Our target is a bacterial DUF4258 domain-containing protein.

Target sequence: MPILSLKSARSKIREILQGGHSTVFPTVHCKERMIERNVQMDDLLHLLFWGTVEHGQELDDKAQNIFRVTGGDIEGEPLIVVVQIVIEDNRLNCISVF

Starting nanobody, numbered sequentially like the target: DVQLQESGGGSVQAGGSLTLSCTASGLDARFYRMGWYRQAPGKERELIATIYYNGMIMYKDSVQGRFIITRDNTGDNTKSTVTLQMNRLKPEDTAVYYCNTRNWRTGVRTWGQGTRVTVSS

Every structure and every statement about binding here comes from computation, not from experiment.

We begin with Arg30Met in the binder's CDR1 and Tyr52Trp in its CDR2. Their predicted effect on binding is strongly unfavorable. In the starting design, our baseline, Arg30 only grazes the target's Gln18, while Tyr52 lies against the target's Met41, Asp42 and Leu45 and hydrogen-bonds to Asp42. The mutant has no reliable pose. Tryptophan is bulkier and lacks the hydroxyl, which may matter, but we cannot separate the two mutations.

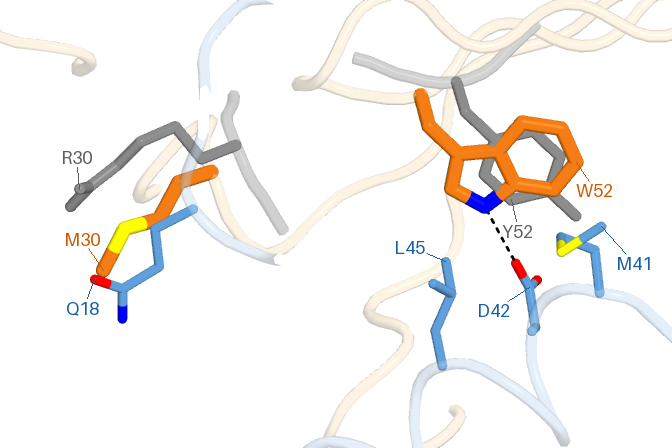
Tyr52Trp and Arg30Met near the target's Gln18, Met41, Asp42 and Leu45, with old side chains gray, new ones orange and target residues blue. Only one of the repeated predictions is pictured each time, with dashes for its possible hydrogen bonds; the text counts only contacts that most of the models share.

Now take Met58Gln in CDR2 with Trp104Phe in CDR3. Basically, the pair pushes predicted binding upward. Met58 hardly reaches the target's Met41, whereas glutamine's amide hydrogen-bonds to the target backbone at Val39 and Met41, and the residue rests against Gln40. Phe104 keeps tryptophan's contacts with the target's Asp42, Leu45 and His46, and trades Phe49 for Gly20 and His21.

The pose shifts too, bringing the binder's Arg30 and Tyr52 onto the target's His21. A polar group finding backbone partners and a smaller ring settling differently could both help. This becomes the baseline.

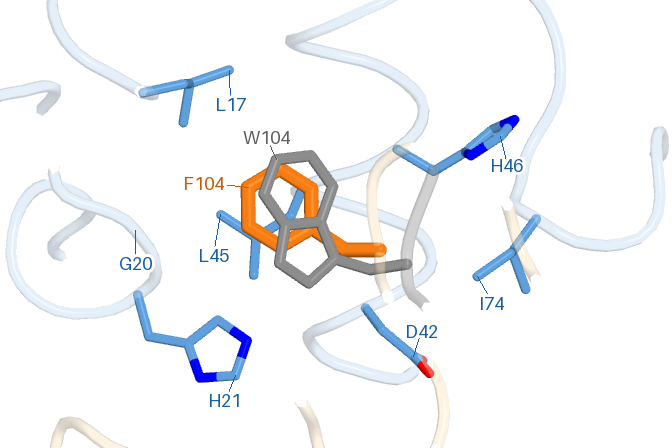
Trp104Phe among the target's Gly20, His21, Asp42, Leu45 and His46.

Next is Tyr52Arg alone. With it present, the binder's hold on the target is expected to loosen drastically. Tyr52 now nestles against the target's His21, Met41 and Asp42, with hydrogen bonds to the latter two. Arginine might seem a natural partner for an aspartate, yet no credible complex emerges. The site probably depends on tyrosine's shape and hydrogen-bonding geometry, which a flexible cation cannot copy.

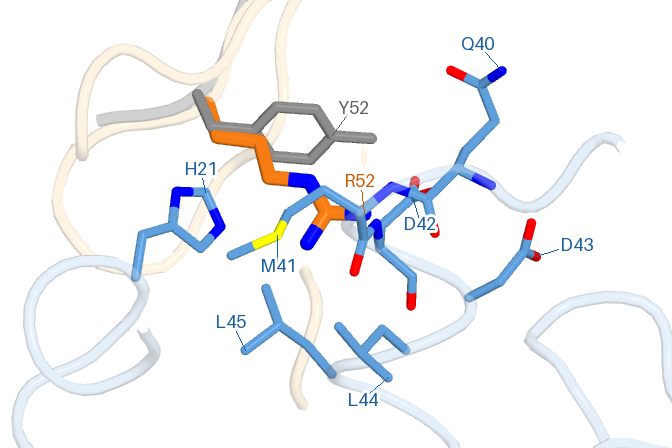
Tyr52Arg laid onto the baseline pose, beside the target's His21, Met41 and Asp42.

In CDR3, we try Arg105Gly with Gly107Leu. As a result, predicted affinity falls sharply. Arg105 leans on the target's Phe49 and hydrogen-bonds through its backbone to Trp50, while Gly107 just brushes Ile74. The mutant has no dependable placement. Removing one side chain and adding another nearby could reshape the loop.

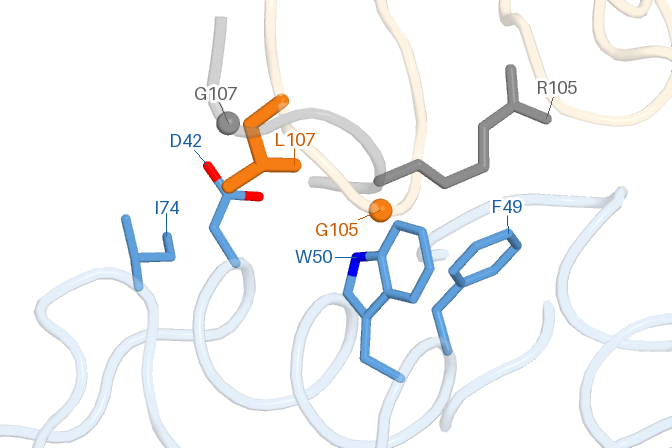
Arg105Gly and Gly107Leu near the target's Phe49, Trp50 and Ile74.

Back in CDR1, consider Tyr32Thr. Carrying it, the binder is predicted to bind far worse than the baseline. Tyr32 scarcely meets the target's His21, so lost contact does not explain why the pose becomes uncertain. Perhaps the ring supports the binder's own loop in a way that a short, branched side chain cannot.

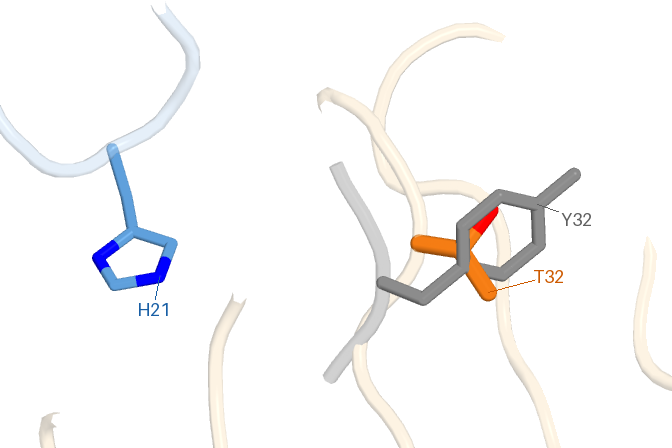
Tyr32Thr beside the target's His21.

The next design combines Phe31Gln and Tyr52Phe. Relative to the baseline, these seem to strongly disfavor formation of the modelled complex. The binder's Phe31 covers the target's Gln18 and Gly20, and glutamine replaces that flat surface with a flexible polar one. Phe52 keeps the ring but lacks a hydroxyl to offer the target's Asp42. No trustworthy pose results, and either loss could be responsible.

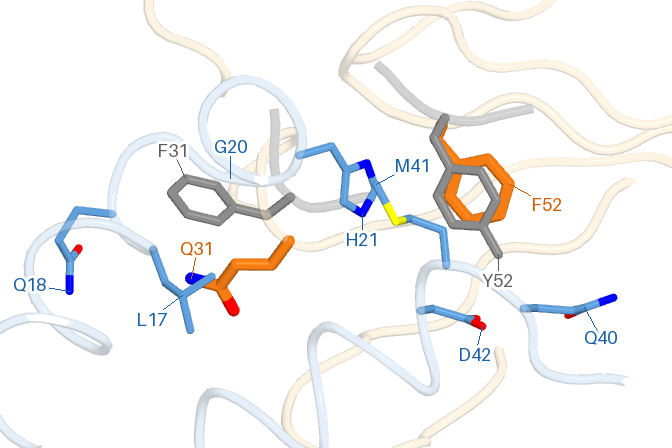
Tyr52Phe and Phe31Gln with the target's Gln18, Gly20, His21, Met41 and Asp42.

Now we pair Arg30Thr in CDR1 with Tyr53Thr in CDR2. The computed effect on binding is heavily unfavorable. Both original residues hydrogen-bond to the target's His21 through their backbones, and Tyr53 also packs against it. The threonines merely skim that region, and the binder's Tyr52 loses its bonds to the target backbone. Branching close to the main chain may disturb these loops, a reminder that backbone contacts can depend on side chains.

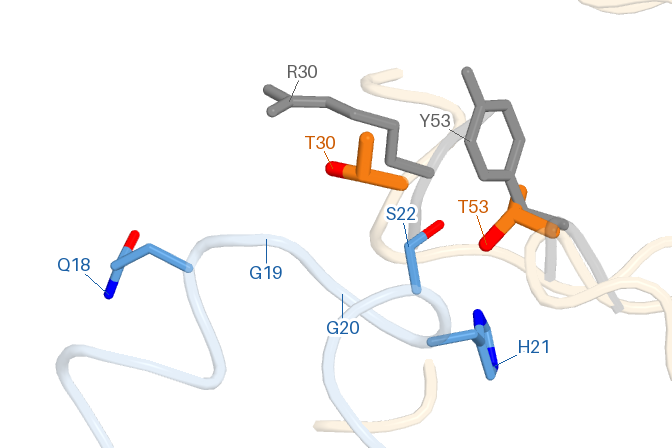
Arg30Thr and Tyr53Thr along the target's Gln18 to Ser22.

What about Gly107Phe by itself? Basically, it drives predicted binding far downward. The ring does gain packing, against the target's Leu45, His46 and Ile74. But the binder's Phe104 loses its backbone hydrogen bond to His46, Arg105 leaves the target's Phe49, and Arg102 switches its salt bridge from Glu75 to Asp42. The added bulk apparently displaces the rest of CDR3.

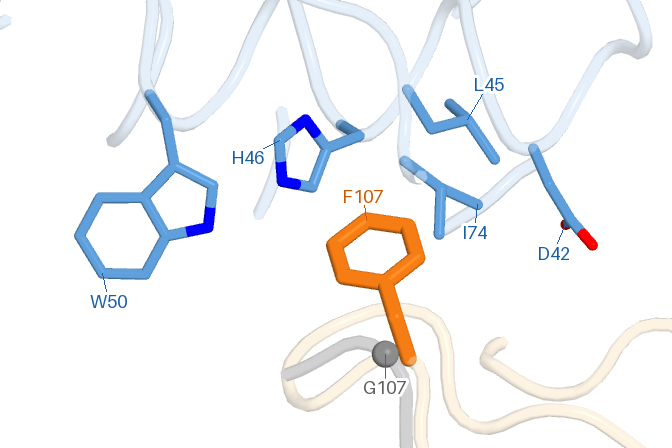
Gly107Phe against the target's Leu45, His46 and Ile74.

Then come Tyr32Ser and Gly107Trp. With both present, the binder's hold is predicted to loosen. Ser32, like tyrosine, is only at the fringe of the target's His21. Trp107 reaches the same target patch as Phe107, and again the binder's Phe104 loses its bond to His46 and Arg102 changes partners.

The penalty is smaller than for Gly107Phe, perhaps because the binder's Tyr52 and Met56 gain packing on the target's Leu45 and Lys31, respectively. Notice also that a pose survives here without a ring at position 32.

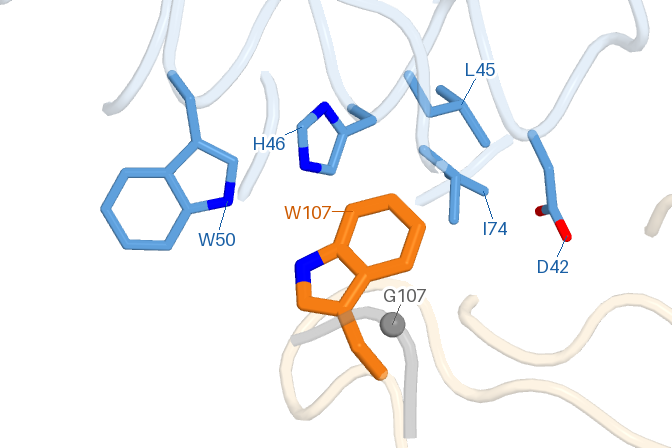
Gly107Trp near the target's Leu45, His46 and Ile74.

Staying in CDR3, we make Asn103Val and Arg105Met. As a result, computed affinity drops steeply. Position 103 goes from a faint touch on the target's Ile74 to no lasting contact, while Met105 preserves arginine's contacts with Phe49 and Trp50. Those local changes explain little. The visible loss is over in CDR2, where Gln58 lets go of the target backbone at Val39 and Met41.

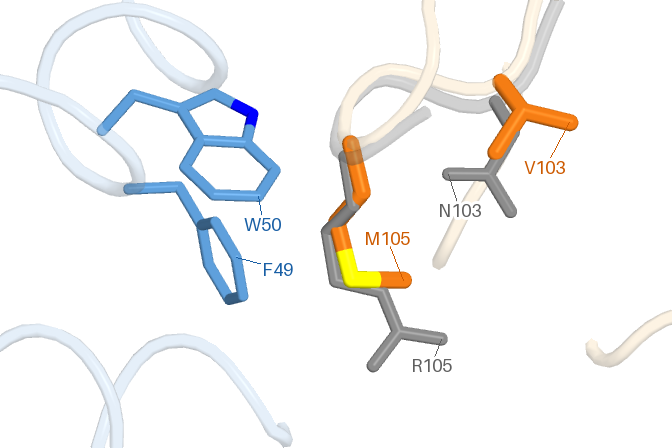
Arg105Met and Asn103Val, with the target's Phe49 and Trp50.

Next we have Tyr52Asn and Gly107Pro. Carrying these, the binder is expected to bind much worse than the baseline. Asn52 still touches the target's His21 and Met41 but makes none of tyrosine's hydrogen bonds, probably because it is too short. The binder's Asn54 also releases His21. Pro107 makes no stable contact and may constrain CDR3, so the blame could be shared.

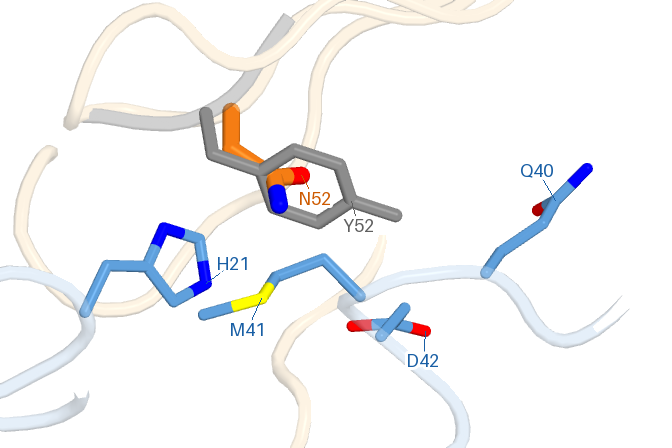
Tyr52Asn facing the target's His21, Gln40, Met41 and Asp42.

Take Phe31Lys in CDR1 with Arg109Ala in CDR3. In the prediction, they appear to strongly disfavor the complex relative to the baseline. Lysine replaces the ring lying over the target's Gln18 and Gly20, and alanine cannot keep Arg109's salt bridge to the target's Glu75. No convincing pose remains, plausibly because both packing and charge pairing are removed.

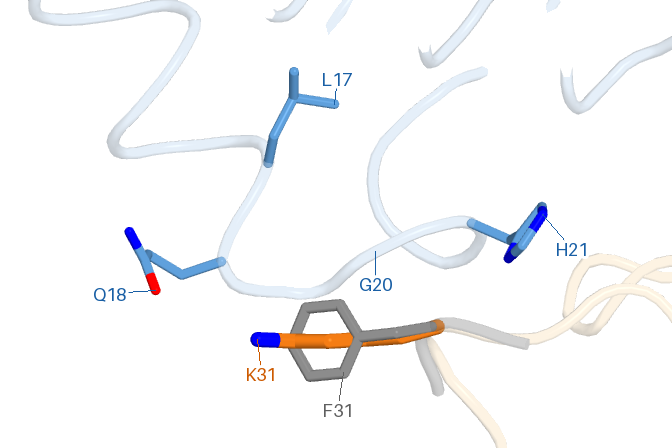
Phe31Lys near the target's Leu17, Gln18, Gly20 and His21.

Here is a single CDR2 mutation, Thr50Gln. Its predicted effect on binding is severely unfavorable. The binder's Thr50 hydrogen-bonds to the target's Gln40, which the longer glutamine barely contacts. The binder's Tyr52 also loses its hydrogen bonds to Asp42, and Gln58 its bond to Val39. Being polar is apparently not enough, and this network seems to need a short side chain here.

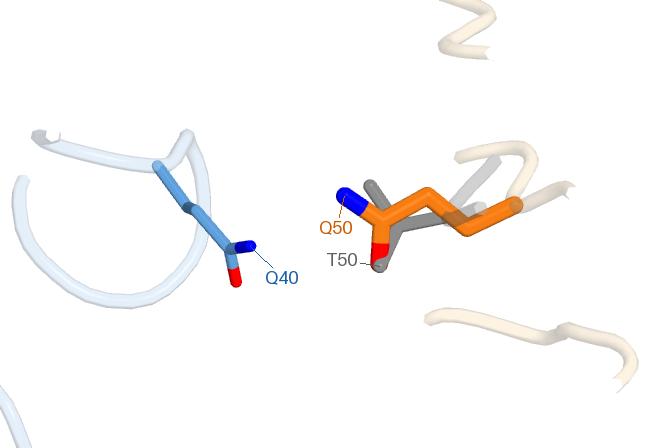
Thr50Gln beside the target's Gln40.

Now consider Arg30Tyr and Gln58Leu. Basically, they send predicted binding a long way downward. Tyr30 lies against the target's Gln18 and gives up the backbone bond to His21. Leu58 packs against the target's Met41, but its hydrocarbon side chain cannot replace glutamine's hydrogen bonds. The pose shifts and the binder's Tyr52 leaves His21, so the new packing seems a poor exchange for polar anchors.

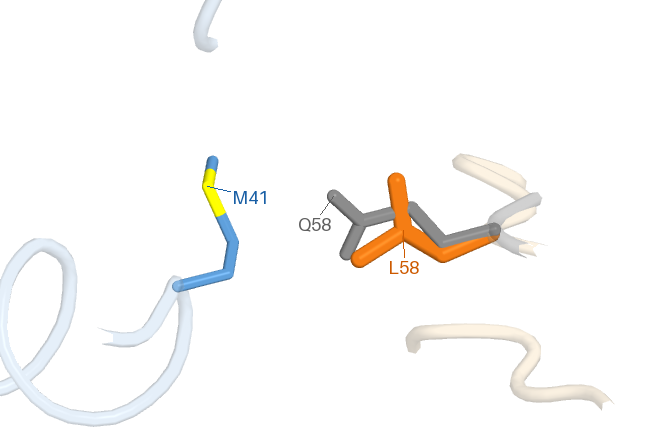
Gln58Leu by the target's Met41, with the old binder laid onto the new pose.

We turn to Tyr53Asn in CDR2 and Asn103Phe in CDR3. With these in place, the binder's hold is predicted to tighten. Asn53 keeps tyrosine's contacts with the target's His21 and adds a backbone hydrogen bond to Ser22. The binder's Phe31 gains a backbone bond to His21, although Tyr52 and Asn54 each lose some hydrogen bonding. Phe103, like asparagine, only grazes the target's Ile74.

Asparagine may suit this turn of CDR2, but the phenylalanine could also contribute indirectly. Both go into the new baseline.

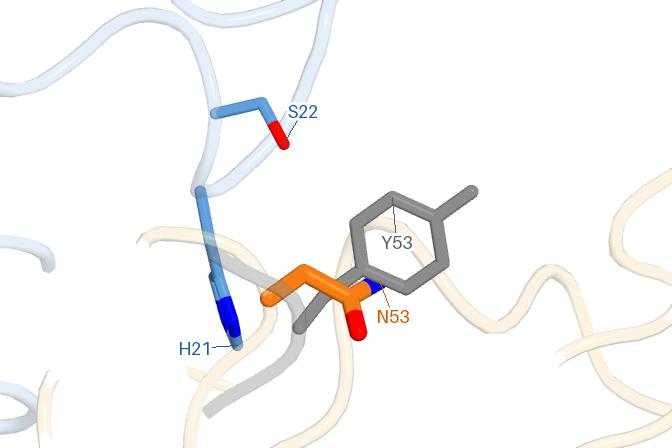
Tyr53Asn next to the target's His21 and Ser22.

On that background, we test Tyr52Asn with Arg102Tyr. As a result, modelled affinity decreases greatly. Position 52 loses the ring that spans the target's His21, Met41 and Asp42. In CDR3, Arg102 packs against the target's Ile74 and pairs with Glu75, a salt bridge that neutral tyrosine cannot make. The binder finds no reliable pose, and either mutation might account for that.

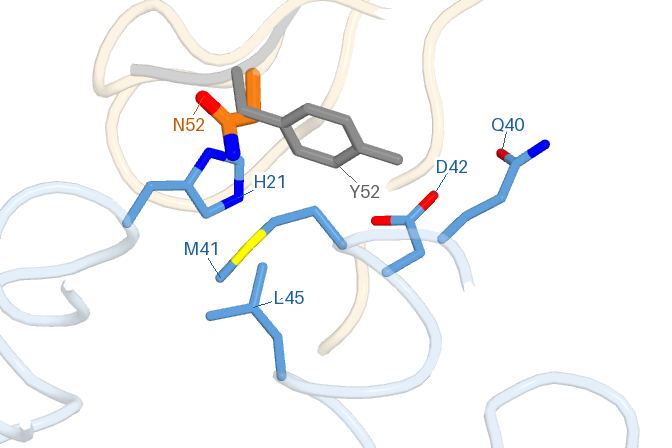
Tyr52Asn laid onto the baseline pose, near the target's His21, Met41 and Asp42.

Now take Tyr32Phe in CDR1. Carrying it, the binder is predicted to bind better than the baseline. The ring still barely reaches the target's His21, and the changes appear elsewhere. The binder's Arg33, Thr50 and Tyr52 all gain hydrogen bonds to the target's Gln40, while Phe104 comes off His21. Since only a hydroxyl is removed, a subtle resettling of the loops is a plausible cause. We keep this mutation.

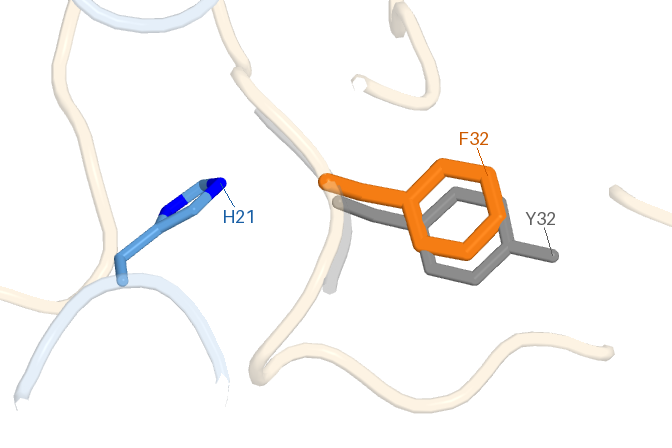
Tyr32Phe beside the target's His21.

That gives our best design, with Tyr32Phe, Tyr53Asn, Met58Gln, Asn103Phe and Trp104Phe. It is predicted to bind far better than the starting nanobody, and its interface is modelled with confidence.

Final sequence: DVQLQESGGGSVQAGGSLTLSCTASGLDARFFRMGWYRQAPGKERELIATIYNNGMIQYKDSVQGRFIITRDNTGDNTKSTVTLQMNRLKPEDTAVYYCNTRFFRTGVRTWGQGTRVTVSS

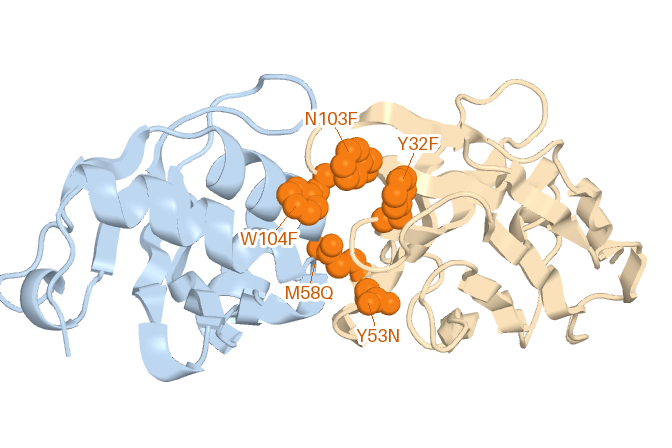
The whole final complex, with the target pale blue, the binder pale orange and side chains that differ from the start as orange spheres.

So what does this target want? Around its Val39 to Asp42, the predictions favor polar groups with the right reach: tyrosine at binder position 52, a short threonine at 50, glutamine at 58, and Arg33 pairing with Asp42. Around its Gln18 to His21, they favor the binder's Phe31 for packing and backbone hydrogen bonds from positions 30, 31 and 53, with asparagine at 53 and phenylalanine at 32 in support.

Along the target's helix from Asp42 to Trp50, they favor an aromatic ring at binder position 104 and arginine at 105, with their backbones bonded to His46 and Trp50. The target's acidic Asp42, Asp43 and Glu75 are met by the binder's Arg102 and Arg109. Many of these preferences come from paired mutations, so they are less certain than those for positions 32, 50, 52 and 107.

The predictions argue against replacing the binder's Tyr52, lengthening Thr50, putting threonine at 32 or adding bulk at Gly107. Above all, they disfavor extra packing that comes at the cost of the hydrogen bonds positioning the loops.